Redesigning the interface of a helical minibinder for ENY2

The starting design is a 68-residue minibinder that lays its second helix across a largely helical face of the transcription and mRNA export factor ENY2, from Hymenolepididae tapeworms. All structures and binding outcomes described here are computational predictions, not experimental measurements.

Target sequence: MSTASQDCARVRKYLHEQLIATGERDRLKELLRTRLLECGWREDLKTHCNELITKRGLTYVTVNDLVTELTPIARKNIPDFVKKELVDAIRNFLPKDACGNGDDNN

Starting design: MSELEKLVEAAKTNPKARKLLIQFLLWAAEYHIFLEIEGDSFDAEEYREMIADFYENYGEELEEVLNQ

This is the structural model for those sequences.
Amino acid sequence: MSTASQDCARVRKYLHEQLIATGERDRLKELLRTRLLECGWREDLKTHCNELITKRGLTYVTVNDLVTELTPIARKNIPDFVKKELVDAIRNFLPKDACGNGDDNN
Amino acid sequence: MSELEKLVEAAKTNPKARKLLIQFLLWAAEYHIFLEIEGDSFDAEEYREMIADFYENYGEELEEVLNQ
């Protein structure tokens, strides 16, 4: 847990700042939304939302309660290729010398 | 009562409000997934950003539904 670990933490913070500052973070959010739309995730989740609301009812339920119950289902339904595309995009955004010898990322 | 809590109340009887509530739930699920992929936590600032973004995209429909 030496200098290399500290350098990776600093690099990760810098990269998050760059993702935000360049607008790449917003682009990746829209990319995810687009891919989830294209693969039918939104339509499938609408069905689950209707079932949840019908089963649970809305009496004494907050929005956060509904989100908390829905999120595990939403996570399970994500195709692996969508997650991989987002992870790869984040990795490819990284400068190749940012956190290592350039072999683990861009 | 917040606009979203008003929406939950309206969704009990109003089909348009229910559709909009479901749209919000999808929106929120996408944000949670994105943060998980990115490795971030869903804190108060991310919650506020999600809400602002939702209102930017659906605020007119929300007001229409709540003013019926």

Along that second helix, the binder's I22, L25, L26, A29 and I33 cover a hydrophobic stretch of the target that includes W41, L45, C49, I53, L66 and I78. Basic target residues line the site, and the binder's E30 pairs with R33 and R42, its E36 with R75, and its E38 with R25. The first helix lies by the target's L58 and V63, while the third brings more acidic side chains toward R25, K29 and R33. Each mutant is made from the running best, initially this design, and compared with it. Substitutions are always in the binder.

The first mutant combines L to K at position 25 with E to K at position 36, and by the model it is far less likely to bind. The binder's L25 had rested against the target's C49 and L66, and its E36 had paired with R75. The pose now shifts, with lysine 25 hydrogen bonding to the target backbone at L58 and V61, and lysine 36 lying against V67 and T71. Either a charge in a hydrophobic patch or the broken salt bridge could be responsible.

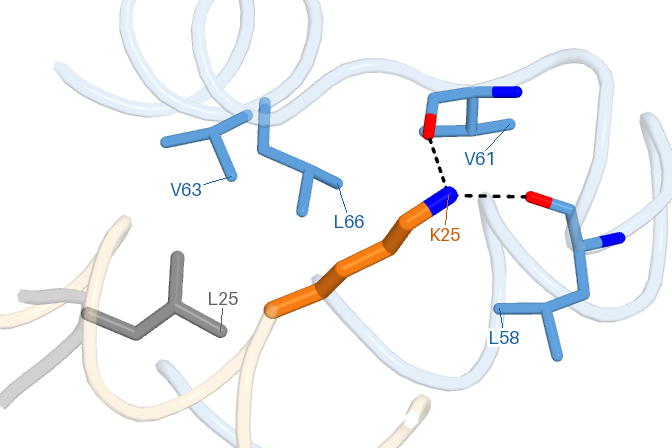
L to K at position 25 near the target's L58, V61, V63 and L66, with the old binder overlaid on the new pose, the old side chain gray, the new one orange and target residues blue. Each close-up shows one of several predicted models, with close polar atoms joined by dashes; the text goes by what most predictions agree on, which may be fewer bonds.

Changing R to N at position 18 leaves the predicted likelihood of binding about the same. The arginine hydrogen bonds to the target's N50 and T54 and leans on I53, whereas the shorter asparagine only grazes the area. Those bonds apparently add little, perhaps because water can replace them.

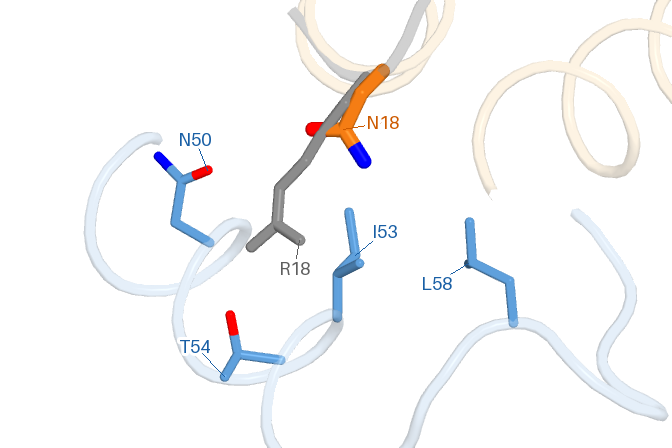
R to N at position 18, with the target's N50, I53, T54 and L58.

With E to M at position 5 and V to I at position 8, the model finds binding about as likely as before. The methionine gives up the glutamate's hydrogen bond to the backbone of the target's V63. The isoleucine keeps the valine's contact with L58 and also reaches V61, T62 and V63. The effects may cancel, or both may be small.

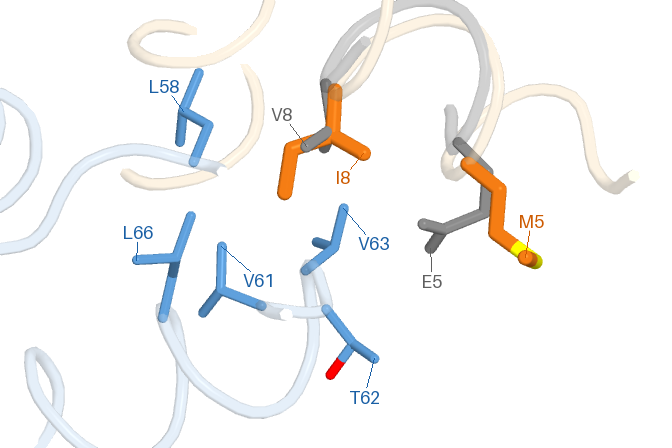
V to I at position 8 and E to M at position 5, with the target's L58, V61, T62, V63 and L66.

K to E at position 19 also makes no real difference to the modelled chance of binding. The lysine has no lasting partner, and the glutamate finds a salt bridge with the target's K46. An exposed ion pair often barely repays the cost of displacing water, which may be the case here.

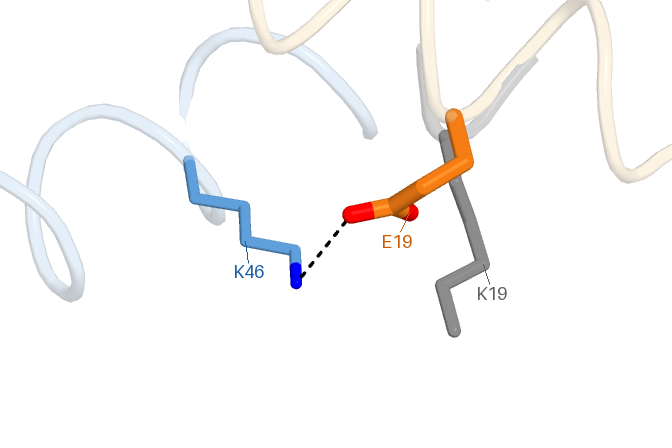
K to E at position 19, with the target's K46.

A mutant with E to N at position 38 is about as likely to bind, by the model. The glutamate's salt bridge with the target's R25 goes, and the asparagine only brushes H16, L19, R25 and I90. Other binder acids also pair with R25 in the starting design, which may cushion the loss.

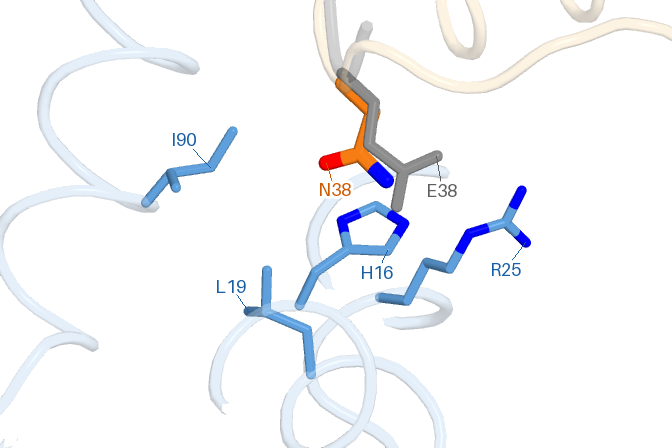
E to N at position 38, with the target's H16, L19, R25 and I90.

E to D at position 36 makes the design more likely to bind, by the model, and becomes the running best. The aspartate keeps the salt bridge to the target's R75, though it no longer lies along the arginine as the glutamate did. The contacts offer no clear explanation, but a shorter side chain may hold the charge in place with less loss of flexibility.

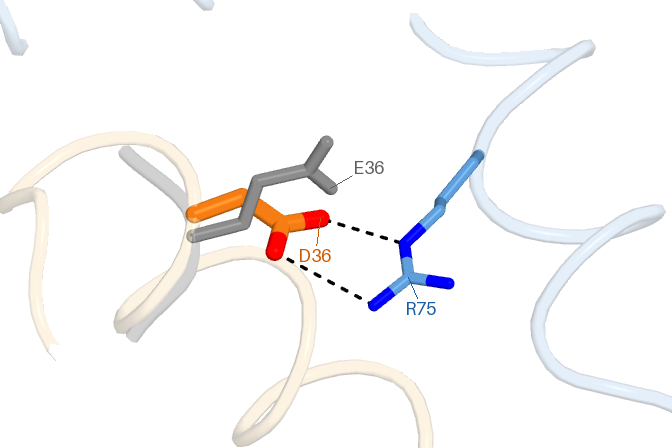
E to D at position 36, with the target's R75.

The same substitution in the first helix, E to D at position 5, leaves the model's expectation of binding essentially unchanged. In the running best this glutamate has no persistent contact. The aspartate just skims the target's T62 and V63, and the binder's L4 settles against V63. Position 5 looks peripheral.

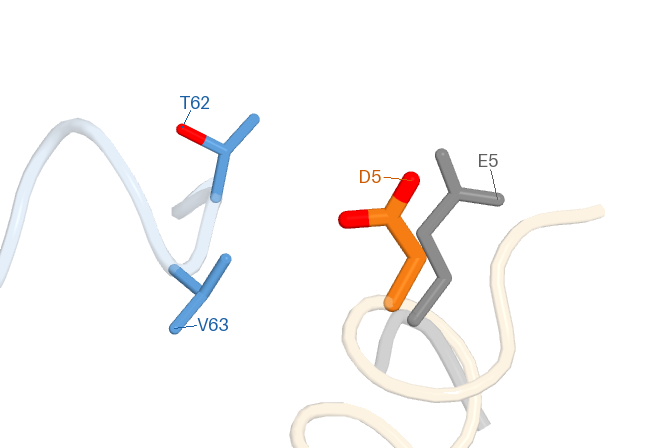
E to D at position 5, with the target's T62 and V63.

After E to I at position 30, the model considers the design less likely to bind. The isoleucine still touches the target's R33 and W41 and adds L32, but it cannot make the glutamate's salt bridges to R33 and R42. The binder's Y31 also loses a hydrogen bond to the target's K29, and its D40 a salt bridge to R25. Hydrophobic contact seems a poor exchange for an acid between two arginines.

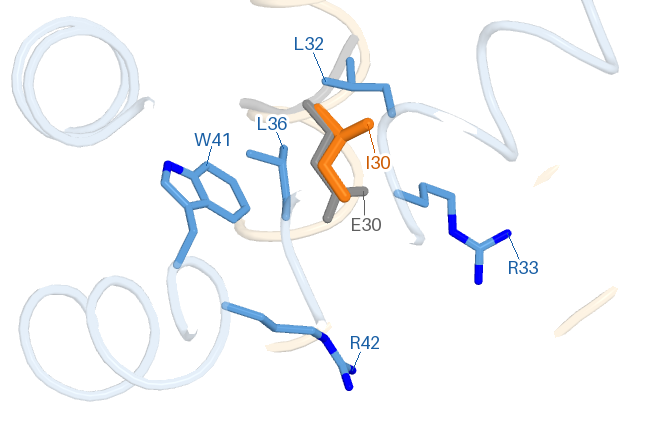
E to I at position 30, with the target's L32, R33, L36, W41 and R42.

I to P at position 37 lowers the predicted likelihood of binding. The isoleucine sits against the target's K83 and L86, while the proline touches L86 and V87, and the binder backbone gains hydrogen bonds to R75. Proline lacks the amide hydrogen a helix needs and may distort this end of it, which would fit the binder's I33 losing the target's A74 and its E30 packing less against R33.

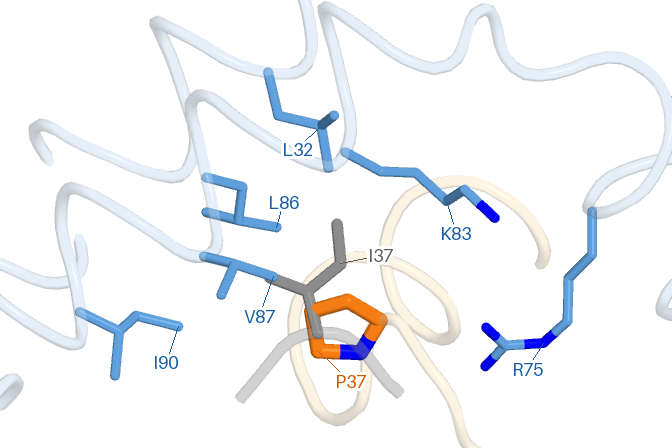
I to P at position 37, with the target's L32, R75, K83, L86, V87 and I90.

Replacing H with L at position 32 gives a mutant that the model finds more likely to bind, and it is carried forward. The histidine touches the target's T71, and the leucine reaches both T71 and R75. A few contacts shift elsewhere, with the binder's L21 gaining the target's L66 and its I33 losing W41. Leucine favors a helix and probably suits the threonine methyl group and the arginine's hydrocarbon stem better than a polar ring does.

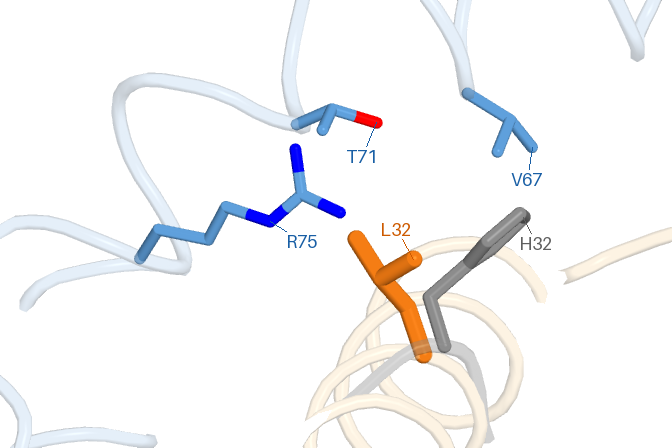
H to L at position 32, with the target's V67, T71 and R75.

The next mutant pairs A to L at position 29 with D to E at position 40. By the model it is more likely to bind, so both substitutions join the running best. Where the alanine reached only the target's W41, the leucine spans W41, L70 and A74. In the loop, the glutamate rests against the target's H16, to which the aspartate had hydrogen bonded. Filling hydrophobic space is an attractive explanation, but the credit cannot be divided between the two.

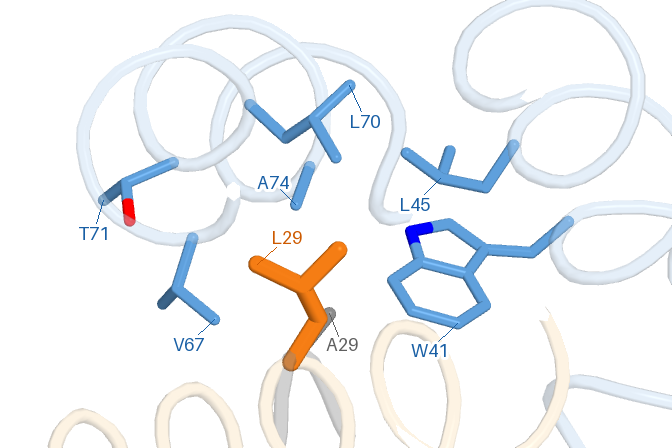
A to L at position 29, with the target's W41, L45, V67, L70, T71 and A74.

Q to D at position 23 leaves the design no more or less likely to bind, by the model. The glutamine hydrogen bonds to the target's R42, and the aspartate hardly reaches it despite the complementary charge. That bond appears dispensable, possibly because the binder's E30 already engages R42.

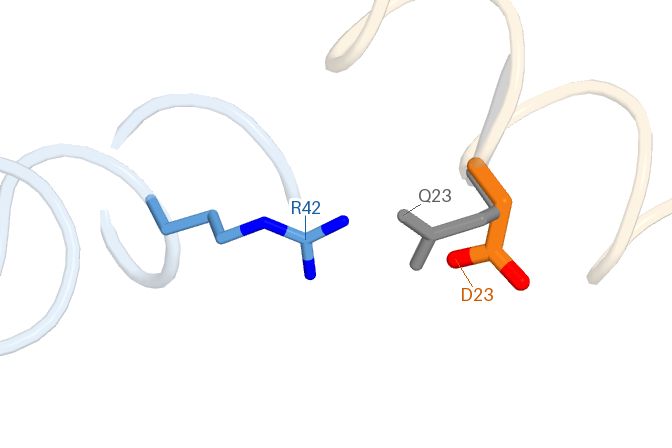
Q to D at position 23, with the target's R42.

Combining L to M at position 21 with E to P at position 30 makes binding far less likely in the model. The methionine adds the target's I53 and L66 to the leucine's contact with L58. The proline stays against R33, L36 and W41 but forfeits the salt bridges to R33 and R42, and the binder's R18 lets go of the target's N50. Since removing this acid was already costly, and proline strains the middle of a helix, position 30 is the likelier cause, though it is not isolated here.

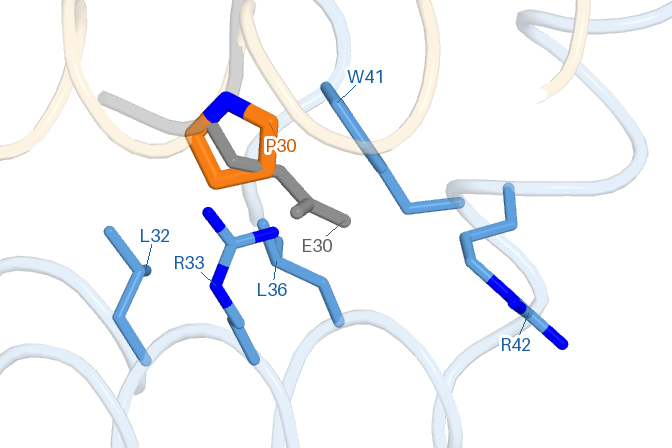
E to P at position 30, with the target's L32, R33, L36, W41 and R42.

L to I at position 29, made together with E to T at position 38, sharply reduces the predicted chance of binding. The isoleucine keeps the target's W41 and L70 but trades A74 for L45. The threonine touches I90, giving up the glutamate's salt bridge to R25 and the hydrogen bond it makes to H16 in the running best. The binder's I33 and I37 both leave the target's L32. Both new residues branch close to the backbone, which helices accommodate less well, and either could upset the fit.

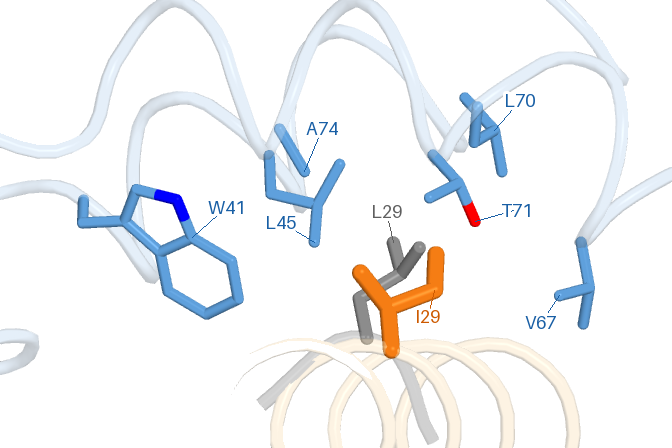
L to I at position 29, with the target's W41, L45, V67, L70, T71 and A74.

A mutant carrying I to N at position 33 and E to R at position 38 is much less likely to bind, by the model. The isoleucine had nestled among the target's L32, R75 and I78, and the asparagine keeps only I78 of these while hydrogen bonding to the backbone of A74. The arginine still bonds to H16 and touches I90, but loses the pairing with R25. A polar group in a hydrophobic niche and a positive charge near R25 are both plausible liabilities.

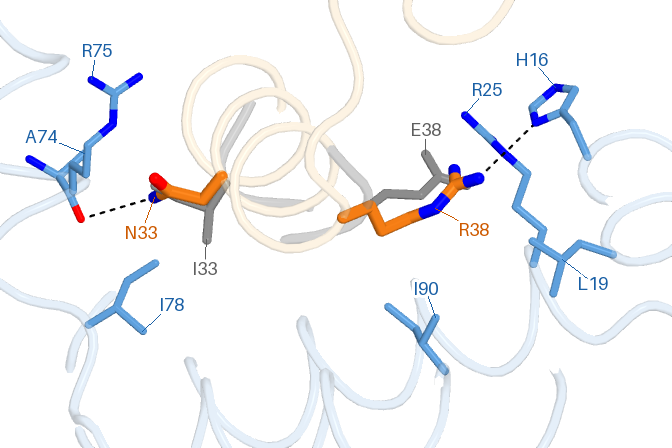
I to N at position 33 and E to R at position 38, with the target's H16, L19, R25, A74, R75, I78 and I90.

With I to Y at position 37, the modelled likelihood of binding holds about steady. The isoleucine now lies against the target's L32 and L86, and the tyrosine keeps L86 while exchanging L32 for K83 and V87. There seems to be room for a ring here, so the earlier proline result may have more to do with the backbone than with a strict need for isoleucine.

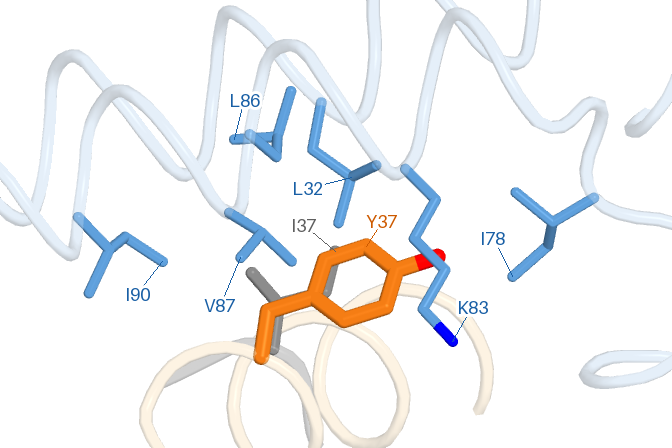
I to Y at position 37, with the target's L32, I78, K83, L86, V87 and I90.

Y to R at position 31 with E to S at position 38 yields a design the model rates far less likely to bind. The tyrosine lies against the target's K29 and hydrogen bonds to it, whereas the arginine brings a like charge close. The serine loses H16 and R25 and scarcely meets I90, although the binder's E40 picks up R25. Repulsion from K29 is a reasonable suspect, given that asparagine was tolerated at position 38, but that was in an earlier design and the serine may contribute.

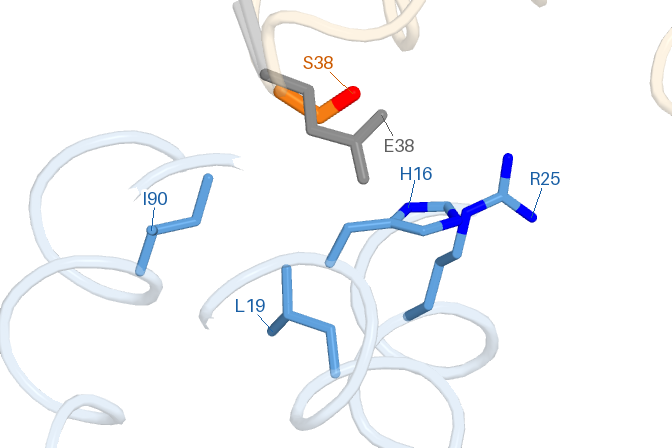
E to S at position 38, with the target's H16, L19, R25 and I90.

By the model, D to R at position 36 makes binding far less likely. The salt bridge to the target's R75 disappears, and the new arginine makes only glancing contact with it. The binder's I33 also loses R75, and its W27 and E30 no longer lie against the target's R33. This single substitution supports the inference that position 36 needs to complement the charge of R75, consistent with the earlier lysine mutant.

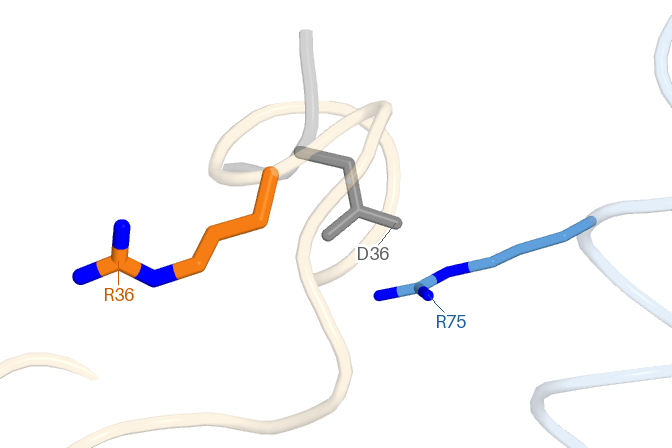
D to R at position 36, with the target's R75.

Substituting L to F at position 26 leaves the design less likely to bind, according to the model. The phenylalanine meets the same target residues as the leucine, R42, L45 and K46. Nearby, however, the binder's I22 loses K46, and its R18 loses hydrogen bonds to T54 and the backbone of N50. The bulkier ring may lever this part of the helix away from the target.

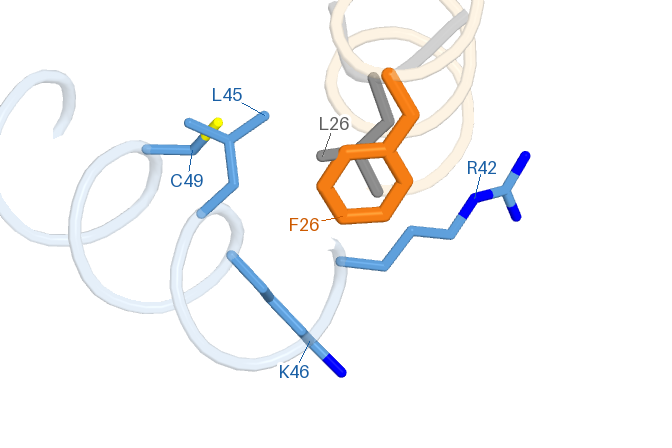
L to F at position 26, with the target's R42, L45, K46 and C49.

The best design overall therefore carries A to L at position 29, H to L at position 32, E to D at position 36 and D to E at position 40. By the model it is far more likely to bind than the starting design, and its interface is predicted with confidence.

Final design: MSELEKLVEAAKTNPKARKLLIQFLLWALEYLIFLDIEGESFDAEEYREMIADFYENYGEELEEVLNQ

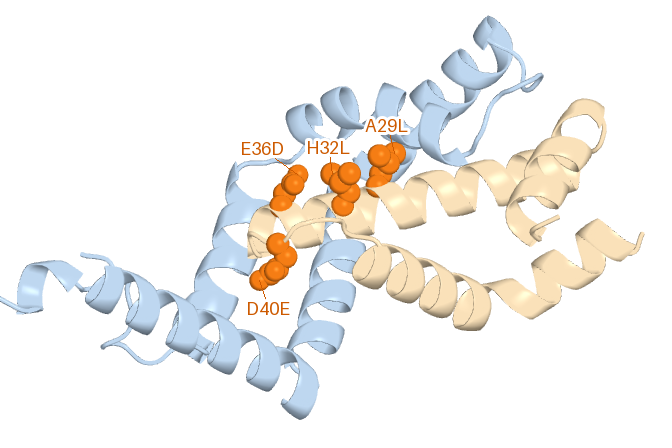
The whole final complex, with the target pale blue, the binder pale orange and the side chains that differ from the start shown as orange spheres.

For this target, the predictions favor an unbroken helix with an aliphatic face and acids placed against the flanking arginines. Binder positions 25, 26, 29, 32 and 33 carry that face. Leucine is preferred to phenylalanine at 26, beside the target's L45, and to histidine at 32, beside T71 and R75. Leucine at 25 and 29 and isoleucine at 33 also look worth keeping, though that evidence comes from double mutants. The clearest charge preferences are glutamate at 30, facing the target's R33 and R42, and an acid at 36, facing R75, with aspartate ahead of glutamate.

Binder positions 5, 18, 19 and 23 appear more forgiving, and 37 accepts isoleucine or tyrosine. Tyrosine at 31 and glutamate at 38 are the cautious choices, although asparagine at 38 was tolerated in the starting design. The predictions argue against proline in the binding helix, polar residues in its hydrophobic face, extra bulk at 26, and positive charge facing the target's R75, and probably its K29 and R25 as well.